# Shaping a minibinder against a Bacillota AAA family ATPase

Target sequence: MGSLRFTQENQNILFIGTSGVGKTHLATAIGIEGCKQGISTQFIRCSDLINKLQTARVQGRSEEVLRRYARFQILIIDEIGYLPIESVGAKLFFQLIERRYERKSTIITTNIPLSKWGNTFSDKMLANAILDRLVHHAKVIRITGRSY

Starting binder sequence: SNREIVQRLLDRYIEVADRVASQPEPTFEELENLLLGALVLALIVAKAMGVEKGTLDSFLDDLAALGEEIGEDVTPEGINRLKDFVRNFVEENQ

A model of the two together, with the target as the first chain:
Amino acid sequence: MGSLRFTQENQNILFIGTSGVGKTHLATAIGIEGCKQGISTQFIRCSDLINKLQTARVQGRSEEVLRRYARFQILIIDEIGYLPIESVGAKLFFQLIERRYERKSTIITTNIPLSKWGNTFSDKMLANAILDRLVHHAKVIRITGRSY
Amino acid sequence: SNREIVQRLLDRYIEVADRVASQPEPTFEELENLLLGALVLALIVAKAMGVEKGTLDSFLDDLAALGEEIGEDVTPEGINRLKDFVRNFVEENQ
């Protein structure tokens, strides 16, 4: 039995870019290859994820969809803050993040400062709860370009 | 095998990085694409090869610092430095 090696702990990463943070073709291609390796990796735009969760709630399938997205070993949620997220969607998003917290690796990309997330989620207390789970042990990578 | 897949991912990363660095004025968007690619690649390598948390943490901290530095003035030399940094991480952990 050679499985007594230490395994990597799960890692959240917050990538903060400029407006117009580009499409992530390289990251997507790498993620697809990781799936062939058996490391389940999913790329999804934040708006599409929220829509999927809200639809599942209306259909009585919230648990099914939450479990699906909670099980990806690596989940890349792209463009958070691009579109406003109403309260029900924000609560479902928080439930997903809570299930993944300290269990799986999540990459979040955004082009808005964290201080503006209260406006995005329509509920400042909920936005702060989401940030607490996403950022607590996250590596923050901020690329904002020149400061001229 | 895990090693073969990791090597294939690295080869693809290098190919893209070399293409970007071959341009006299690589763009900020191309840098962002390479940085996000490096993040996904590092997480996959860590899970596939059992990279310890501390080793991954150090790489991510250094990657963040390097990305910020290169982002101040994106040049082919900066892109090559990013490429070499990512290659070293993968090769040292496979």
């Amino acid at each position: 039995m050679g499985s007594l090696r230490f395994t990597q702990e799960n890692q959240n990463i917050l990538f903060i870019g400029t407006s117009g943070v580009g499409k992530t073709h390289l990251a997507t291609a790498i993620g697809i290859e990781g799936c062939k390796q058996g490391i389940s990796t999913q790329f999804i735009r934040c708006s599409d994820l929220i829509n999927k969760l809200q639809t599942a709630r209306v259909q009585g399938r919230s648990e099914e969809v939450l479990r699906r997205y909670a099980r990806f070993q690596i989940l890349i949620i792209d463009e958070i803050g691009y579109l406003p997220i109403e309260s029900v969607g924000a609560k479902l998003f928080f439930q997903l993040i809570e299930r993944r917290y300290e269990r799986k690796s999540t990459i979040i990309t955004t082009n808005i400062p964290l201080s503006k997330w209260g406006n995005t989620f329509s509920d400042k207390m909920l936005a702060n709860a989401i940030l607490d789970r996403l950022v607590h042990h996250a590596k923050v990578i901020r690329i904002t370009g020149r400061s001229y | 095998s895990n090693r073969e897949i990791v090597q294939r991912l690295l080869d693809r990363y290098i190919e893209v990085a070399d293409r970007v660095a071959s341009q006299p004025e690589p763009t900020f968007e191309e840098l962002e694409n390479l940085l996000l690619g490096a993040l996904v690649l590092a997480l996959i390598v860590a899970k596939a090869m059992g990279v310890e948390k501390g080793t991954l943490d150090s790489f991510l901290d250094d990657l963040a610092a390097l990305g910020e530095e290169i982002g101040e003035d994106v040049t082919p030399e900066g892109i090559n430095r990013l490429k070499d940094f990512v290659r070293n991480f993968v090769e040292e952990n496979q």

The target is an AAA family ATPase from Bacillota, possibly just one domain of it. The site spans a helical stretch carrying target L26, A27 and I30, and strands carrying I13, F15, I74, I107 and I141. The 94-residue binder lays helix 2 across this greasy surface, flanked by helices 1 and 3.

Every structure and outcome here is computed, not measured. Each round mutates the incumbent, the best binder so far, and is compared with it.

## Along helix 2

What is your verdict on N33->E/K47->R/A48->L: a help, a hindrance, or neither? A predicted help, so this becomes the incumbent. Binder E33 keeps target L26, adds a hydrogen bond to its backbone and reaches K23, plausibly a welcome neighbour for an acid. Binder R47 trades packing against target Q73 and I74 for a hydrogen bond to S105, while binder L48 rests on target I39, which alanine only grazed. A salt bridge from binder D73 to target R146 disappears. Any of the mutations could supply the gain.

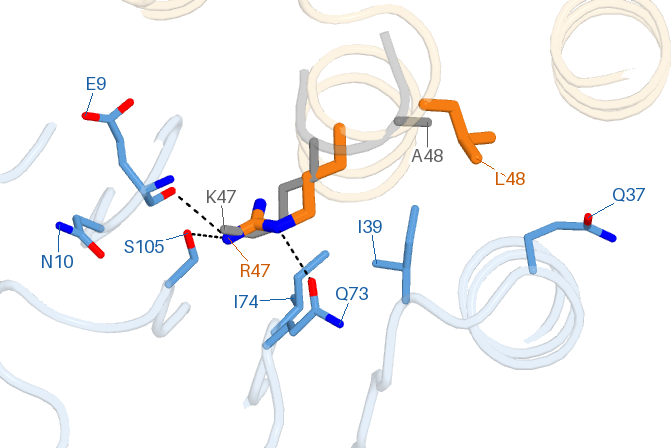
K47->R/A48->L near target I39, Q73 and S105, with old side chains gray, new ones orange and target residues blue. Only one of the repeated predictions is pictured each time, with dashes for its possible hydrogen bonds; the text follows the consensus of the predictions, so the two can differ.

What is the expected effect of E32->D/E33->Q/L43->K/L60->K? Much weaker predicted binding, with no reliable placement on the target. In the incumbent, binder E32 and E33 hydrogen-bond to target T18 and L26, respectively, and both leucines cover target I13. Putting lysines against that nonpolar strand is probably costly, though shortening or neutralizing the acids may also matter.

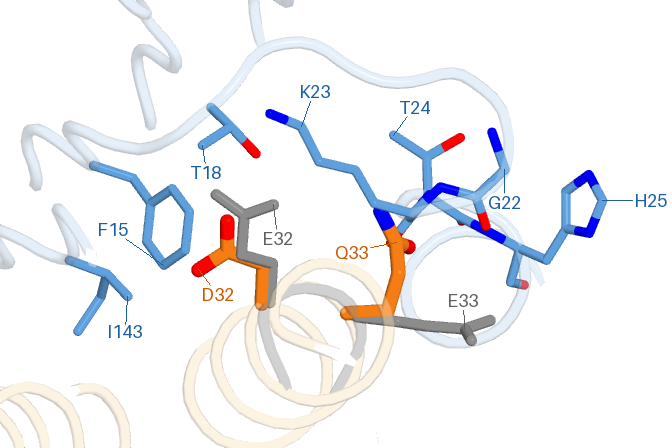
E32->D/E33->Q overlaid on the earlier pose, near target T18, K23 and H25.

Does V40->L/E68->L leave predicted binding unchanged? No, it goes down. Binder L40 retains valine's contacts with target A27, I30 and I76 and adds I74, while position 68 stays peripheral. Elsewhere, binder F28, E32 and L41 lose target G145, F15 and I30, respectively. The helix may have shifted, but the contacts do not reveal which mutation is responsible.

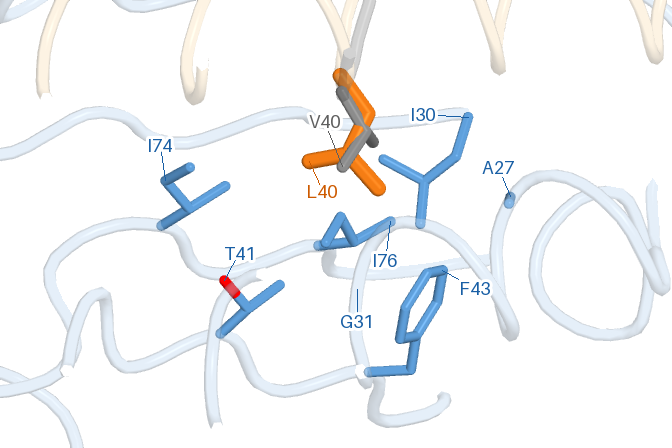
V40->L among target A27, I30, I74 and I76.

Would you call L36->M/L41->K a help or a hindrance? A major hindrance in the prediction, which finds no convincing complex. Binder L36 normally sits against target T24, A27 and T109, and binder L41 against target I30. Methionine stays hydrophobic but changes shape; lysine brings charge to a greasy contact, making it the likelier suspect.

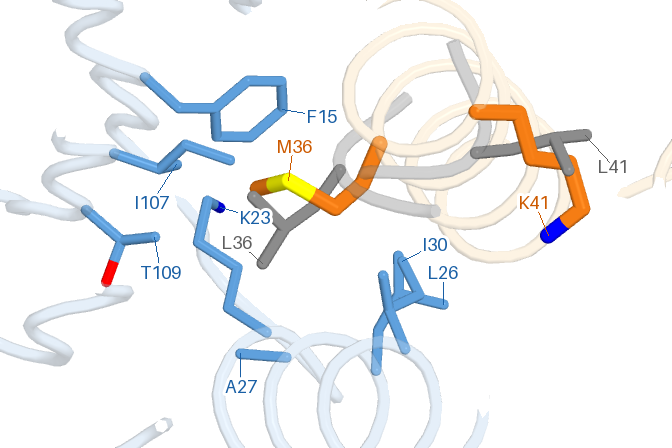
L36->M/L41->K near target A27, I30 and T109.

What should we expect from G37->E/E72->P? Predicted binding falls sharply, and the binder's position becomes uncertain. Binder G37 faces target L26, A27 and I30, where glutamate may find neither room nor a charged partner. Binder E72 only brushes target R146, but proline could disturb helix 3.

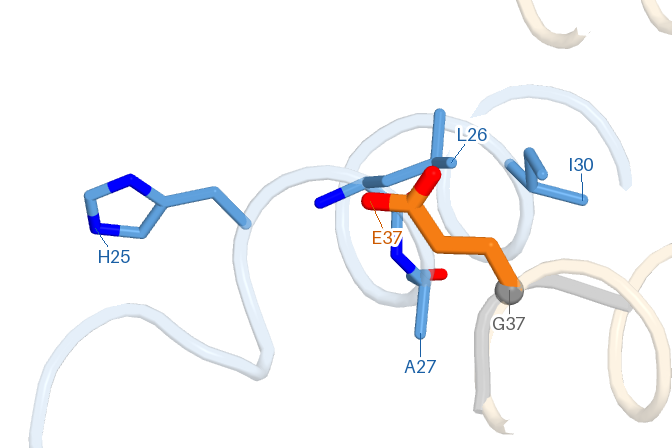
G37->E overlaid on the earlier pose, facing target L26, A27 and I30.

## Around target I30 and the neighbouring strands

Is predicted binding the same after L9->V/E32->Y/I44->L? No, it drops a long way. Binder V9 preserves leucine's contacts with target I30 and E33. Binder Y32 still lies against target F15 and T18, but loses K23 and the hydrogen bonds to T18. Binder L44 keeps target I39 while releasing I30 and G34, suggesting that branching matters even between side chains of equal size. Binder E33 also stops packing against target L26, so the loss may be cumulative.

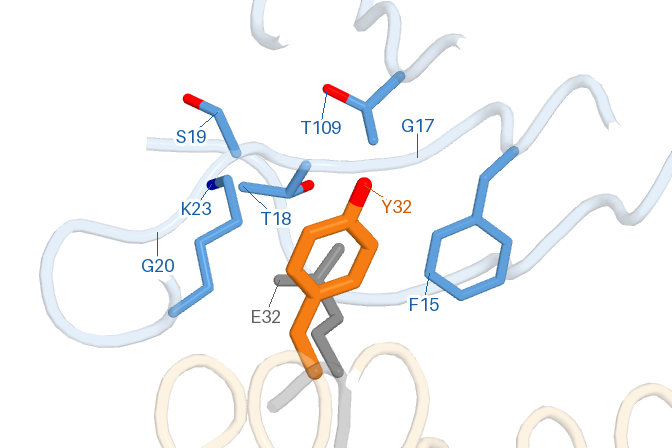
E32->Y beside target F15, T18 and K23.

How would you judge R12->K/L43->T/L56->W? A predicted hindrance. Binder L43 spanned target I13, I74 and I107, whereas the smaller, more polar threonine holds only I74, probably leaving a hydrophobic patch underfilled. Binder K12 loosens arginine's contact with target A29, and binder W56, like the leucine before it, merely skims the target.

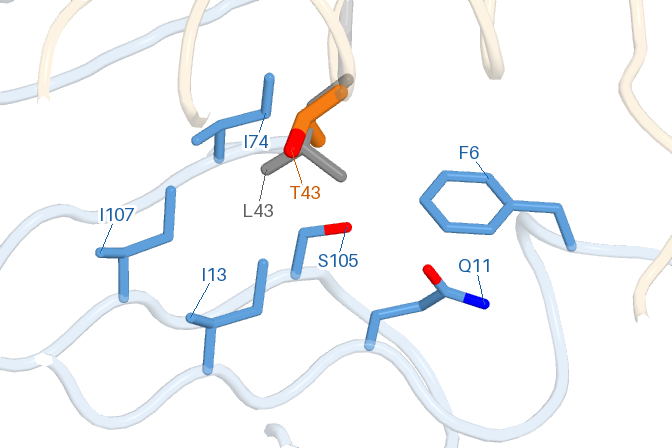
L43->T near target I13, I74 and I107.

What effect is expected from R8->Q/G37->S/I44->W? A steep decline in predicted binding, without a dependable bound arrangement. Glutamine cannot reproduce binder R8's salt bridge to target E33. Tryptophan may overfill binder I44's space beside target I30, G34 and I39, and even serine could crowd position 37. Their separate costs are unknown.

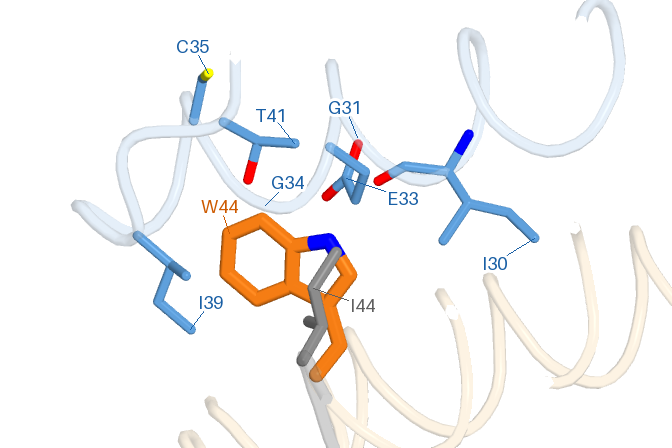
I44->W overlaid on the earlier pose, near target I30, G34 and I39.

Does R8->Q/R12->A leave binding as it was? No, it is predicted to weaken. Binder Q8 only grazes target E33, with the salt bridge gone, and binder A12 no longer reaches target A29. Helix 1 seems to benefit from at least one of these long side chains. R8->Q alone is also unlikely to explain the previous round's larger drop.

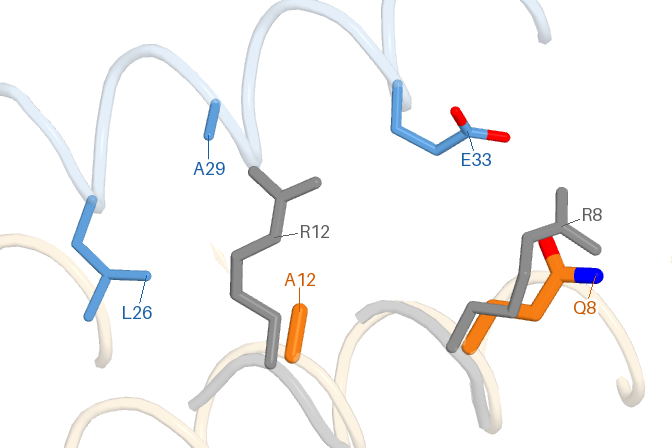
R8->Q/R12->A near target L26, A29 and E33.

## The rim and the floor of the site

Is I5->A/F28->I a help, a hindrance, or neither? A predicted help, and both mutations carry forward. Binder A5 still meets target Q37. Binder I28 keeps target I143 but gives up phenylalanine's contacts with T18, T144 and G145. Meanwhile, binder E32, L43 and R47 pick up target G17, S105 and E9, respectively. Smaller side chains at the rim may let the helices settle better, although the contacts alone do not establish this.

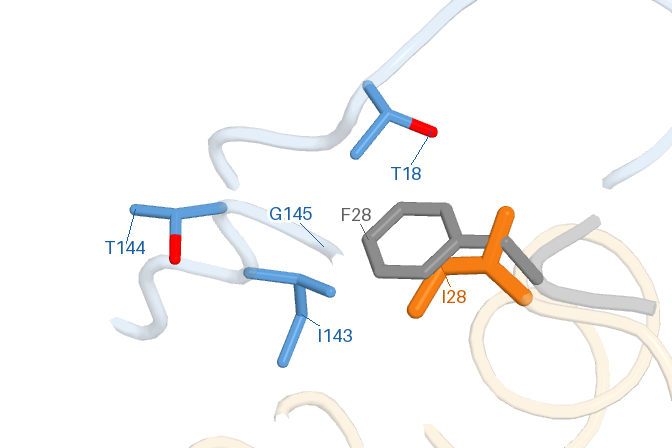
F28->I beside target T18, I143, T144 and G145.

What is the expected result of R12->I/L39->A/D73->E/E92->R? Stronger predicted binding, giving a new incumbent. Binder I12 now leans on target E33, as does binder R8. Binder A39 exchanges leucine's contacts with target I13 and I141 for F15, which binder L36 also gains as E32 and L35 lose it. The smaller residue may let helix 2 reseat over the strands. Positions 73 and 92 make no lasting target contact before or after, and no single mutation can claim the improvement.

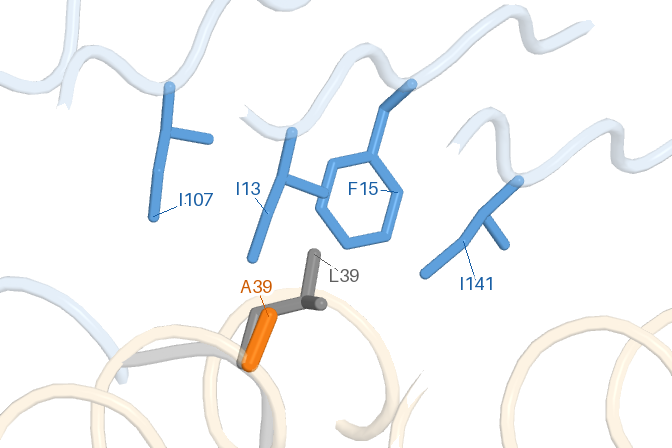
L39->A near target I13, F15 and I141.

Does predicted binding hold steady with E33->F/L48->Y/L63->F? No, it declines. Binder F33 still touches target K23 and L26, but the hydrogen bond to the L26 backbone is gone. Binder Y48 matches leucine's contacts with target Q37 and I39, and binder F63 adds target F15 to I141. Binder K53 also loses its hydrogen bond to target Q11. The extra aromatic surface apparently fails to repay the lost polar interactions.

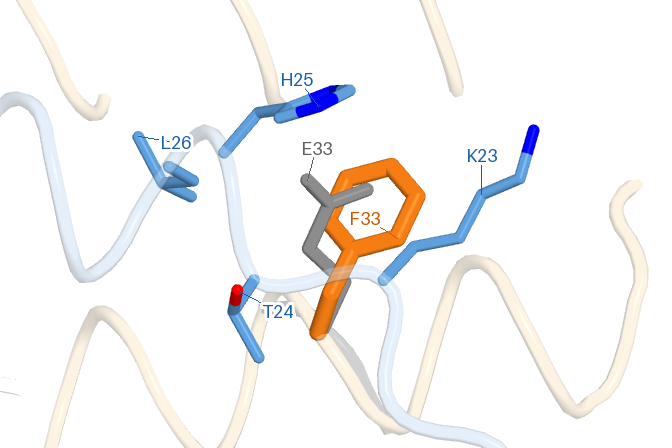
E33->F beside target K23 and L26.

## Around target K23 and A27

What is your verdict on E29->F/L41->R? A severe predicted hindrance, leaving no trustworthy model of the complex. Binder E29 lay at the fringe of target S19 and K23, a polar setting that probably offers phenylalanine little. Arginine replaces binder L41 against target I30, echoing the earlier lysine. Charge there looks unwelcome, though neither mutation was tried alone.

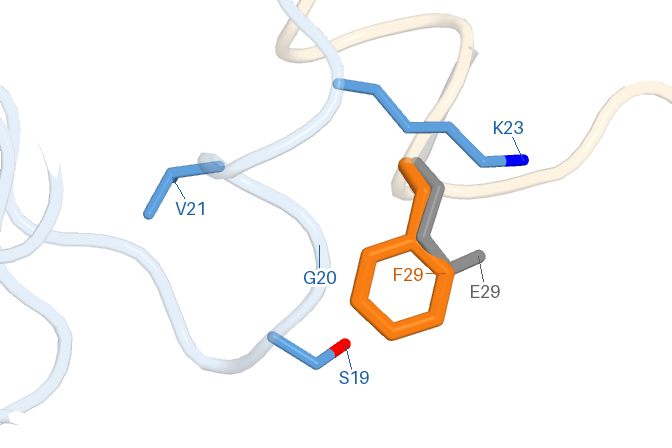
E29->F overlaid on the earlier pose, near target S19 and K23.

What would you expect of L9->E/E33->D/D61->N? Far weaker predicted binding, with no well-defined docking position. Glutamate at binder position 9 would face both greasy target I30 and the like charge of target E33. Aspartate may be too short to keep binder E33's hydrogen bond to the target L26 backbone, and asparagine forfeits binder D61's salt bridge to target K139.

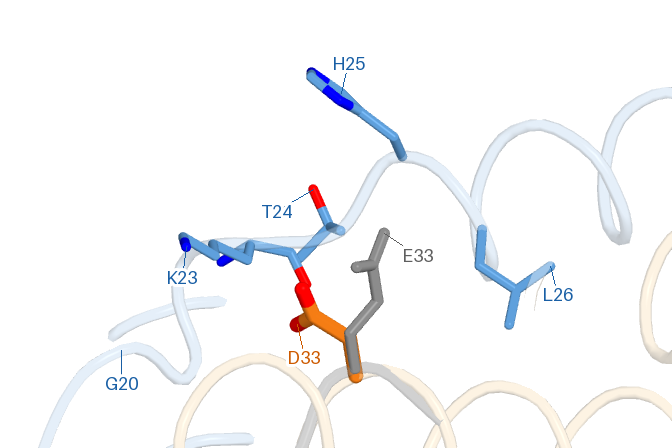
E33->D overlaid on the earlier pose, near target K23, H25 and L26.

Does V40->L/E72->D leave predicted binding unchanged? Yes, roughly, so the incumbent stays. Binder L40 adds target A27, I74 and I107 to valine's I30 and I76, while binder D72 just brushes target T144 and R146. Binder I12 loses target E33, and binder K53 loses target F6 and Q11, perhaps offsetting the gains. Neither round containing V40->L shows a benefit from its extra reach.

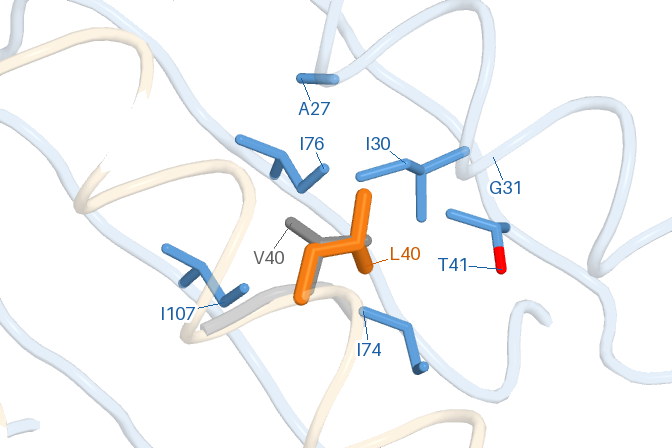
V40->L among target A27, I30, I74, I76 and I107.

## What this target wants

The best design overall carries I5->A/R12->I/F28->I/N33->E/L39->A/K47->R/A48->L/D73->E/E92->R. It is predicted to bind far better than the start, with a confidently modelled interface.

Final binder sequence: SNREAVQRLLDIYIEVADRVASQPEPTIEELEELLLGAAVLALIVARLMGVEKGTLDSFLDDLAALGEEIGEEVTPEGINRLKDFVRNFVERNQ

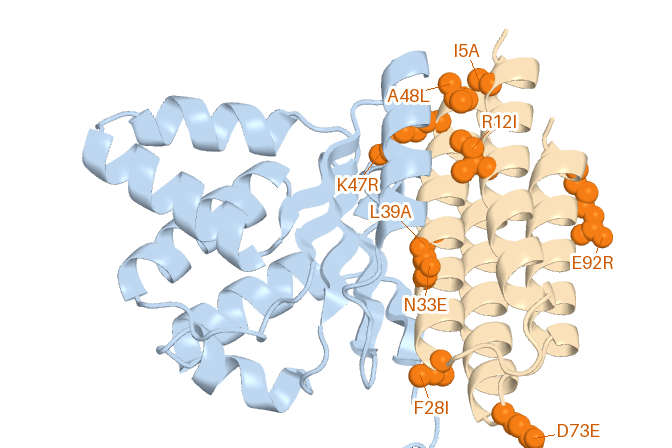
The whole final complex, with the target pale blue, the binder pale orange and side chains that differ from the start as orange spheres.

The predictions favor a closely fitted aliphatic core. Binder L9, V40, L41 and I44 surround target I30, binder L36 meets target F15 and A27, binder L43 and L60 cover target I13, and binder L48 rests on target I39. Small residues appear to suit binder positions 37 and 39, while alanine at 5 and isoleucine at 12 and 28 serve on the rim.

Around that core, the models favor polar side chains with specific partners: binder R8 with target E33, binder E33 with the target L26 backbone, binder R47 with target S105, binder K53 with target Q11, and binder D57 and D61 with target K139.

They argue against charge in the core, a small polar residue at binder position 43, added aromatic bulk, and removing those polar links. Because every round combines mutations, these preferences are inferences, and fit appears to matter more than simply touching more of the target.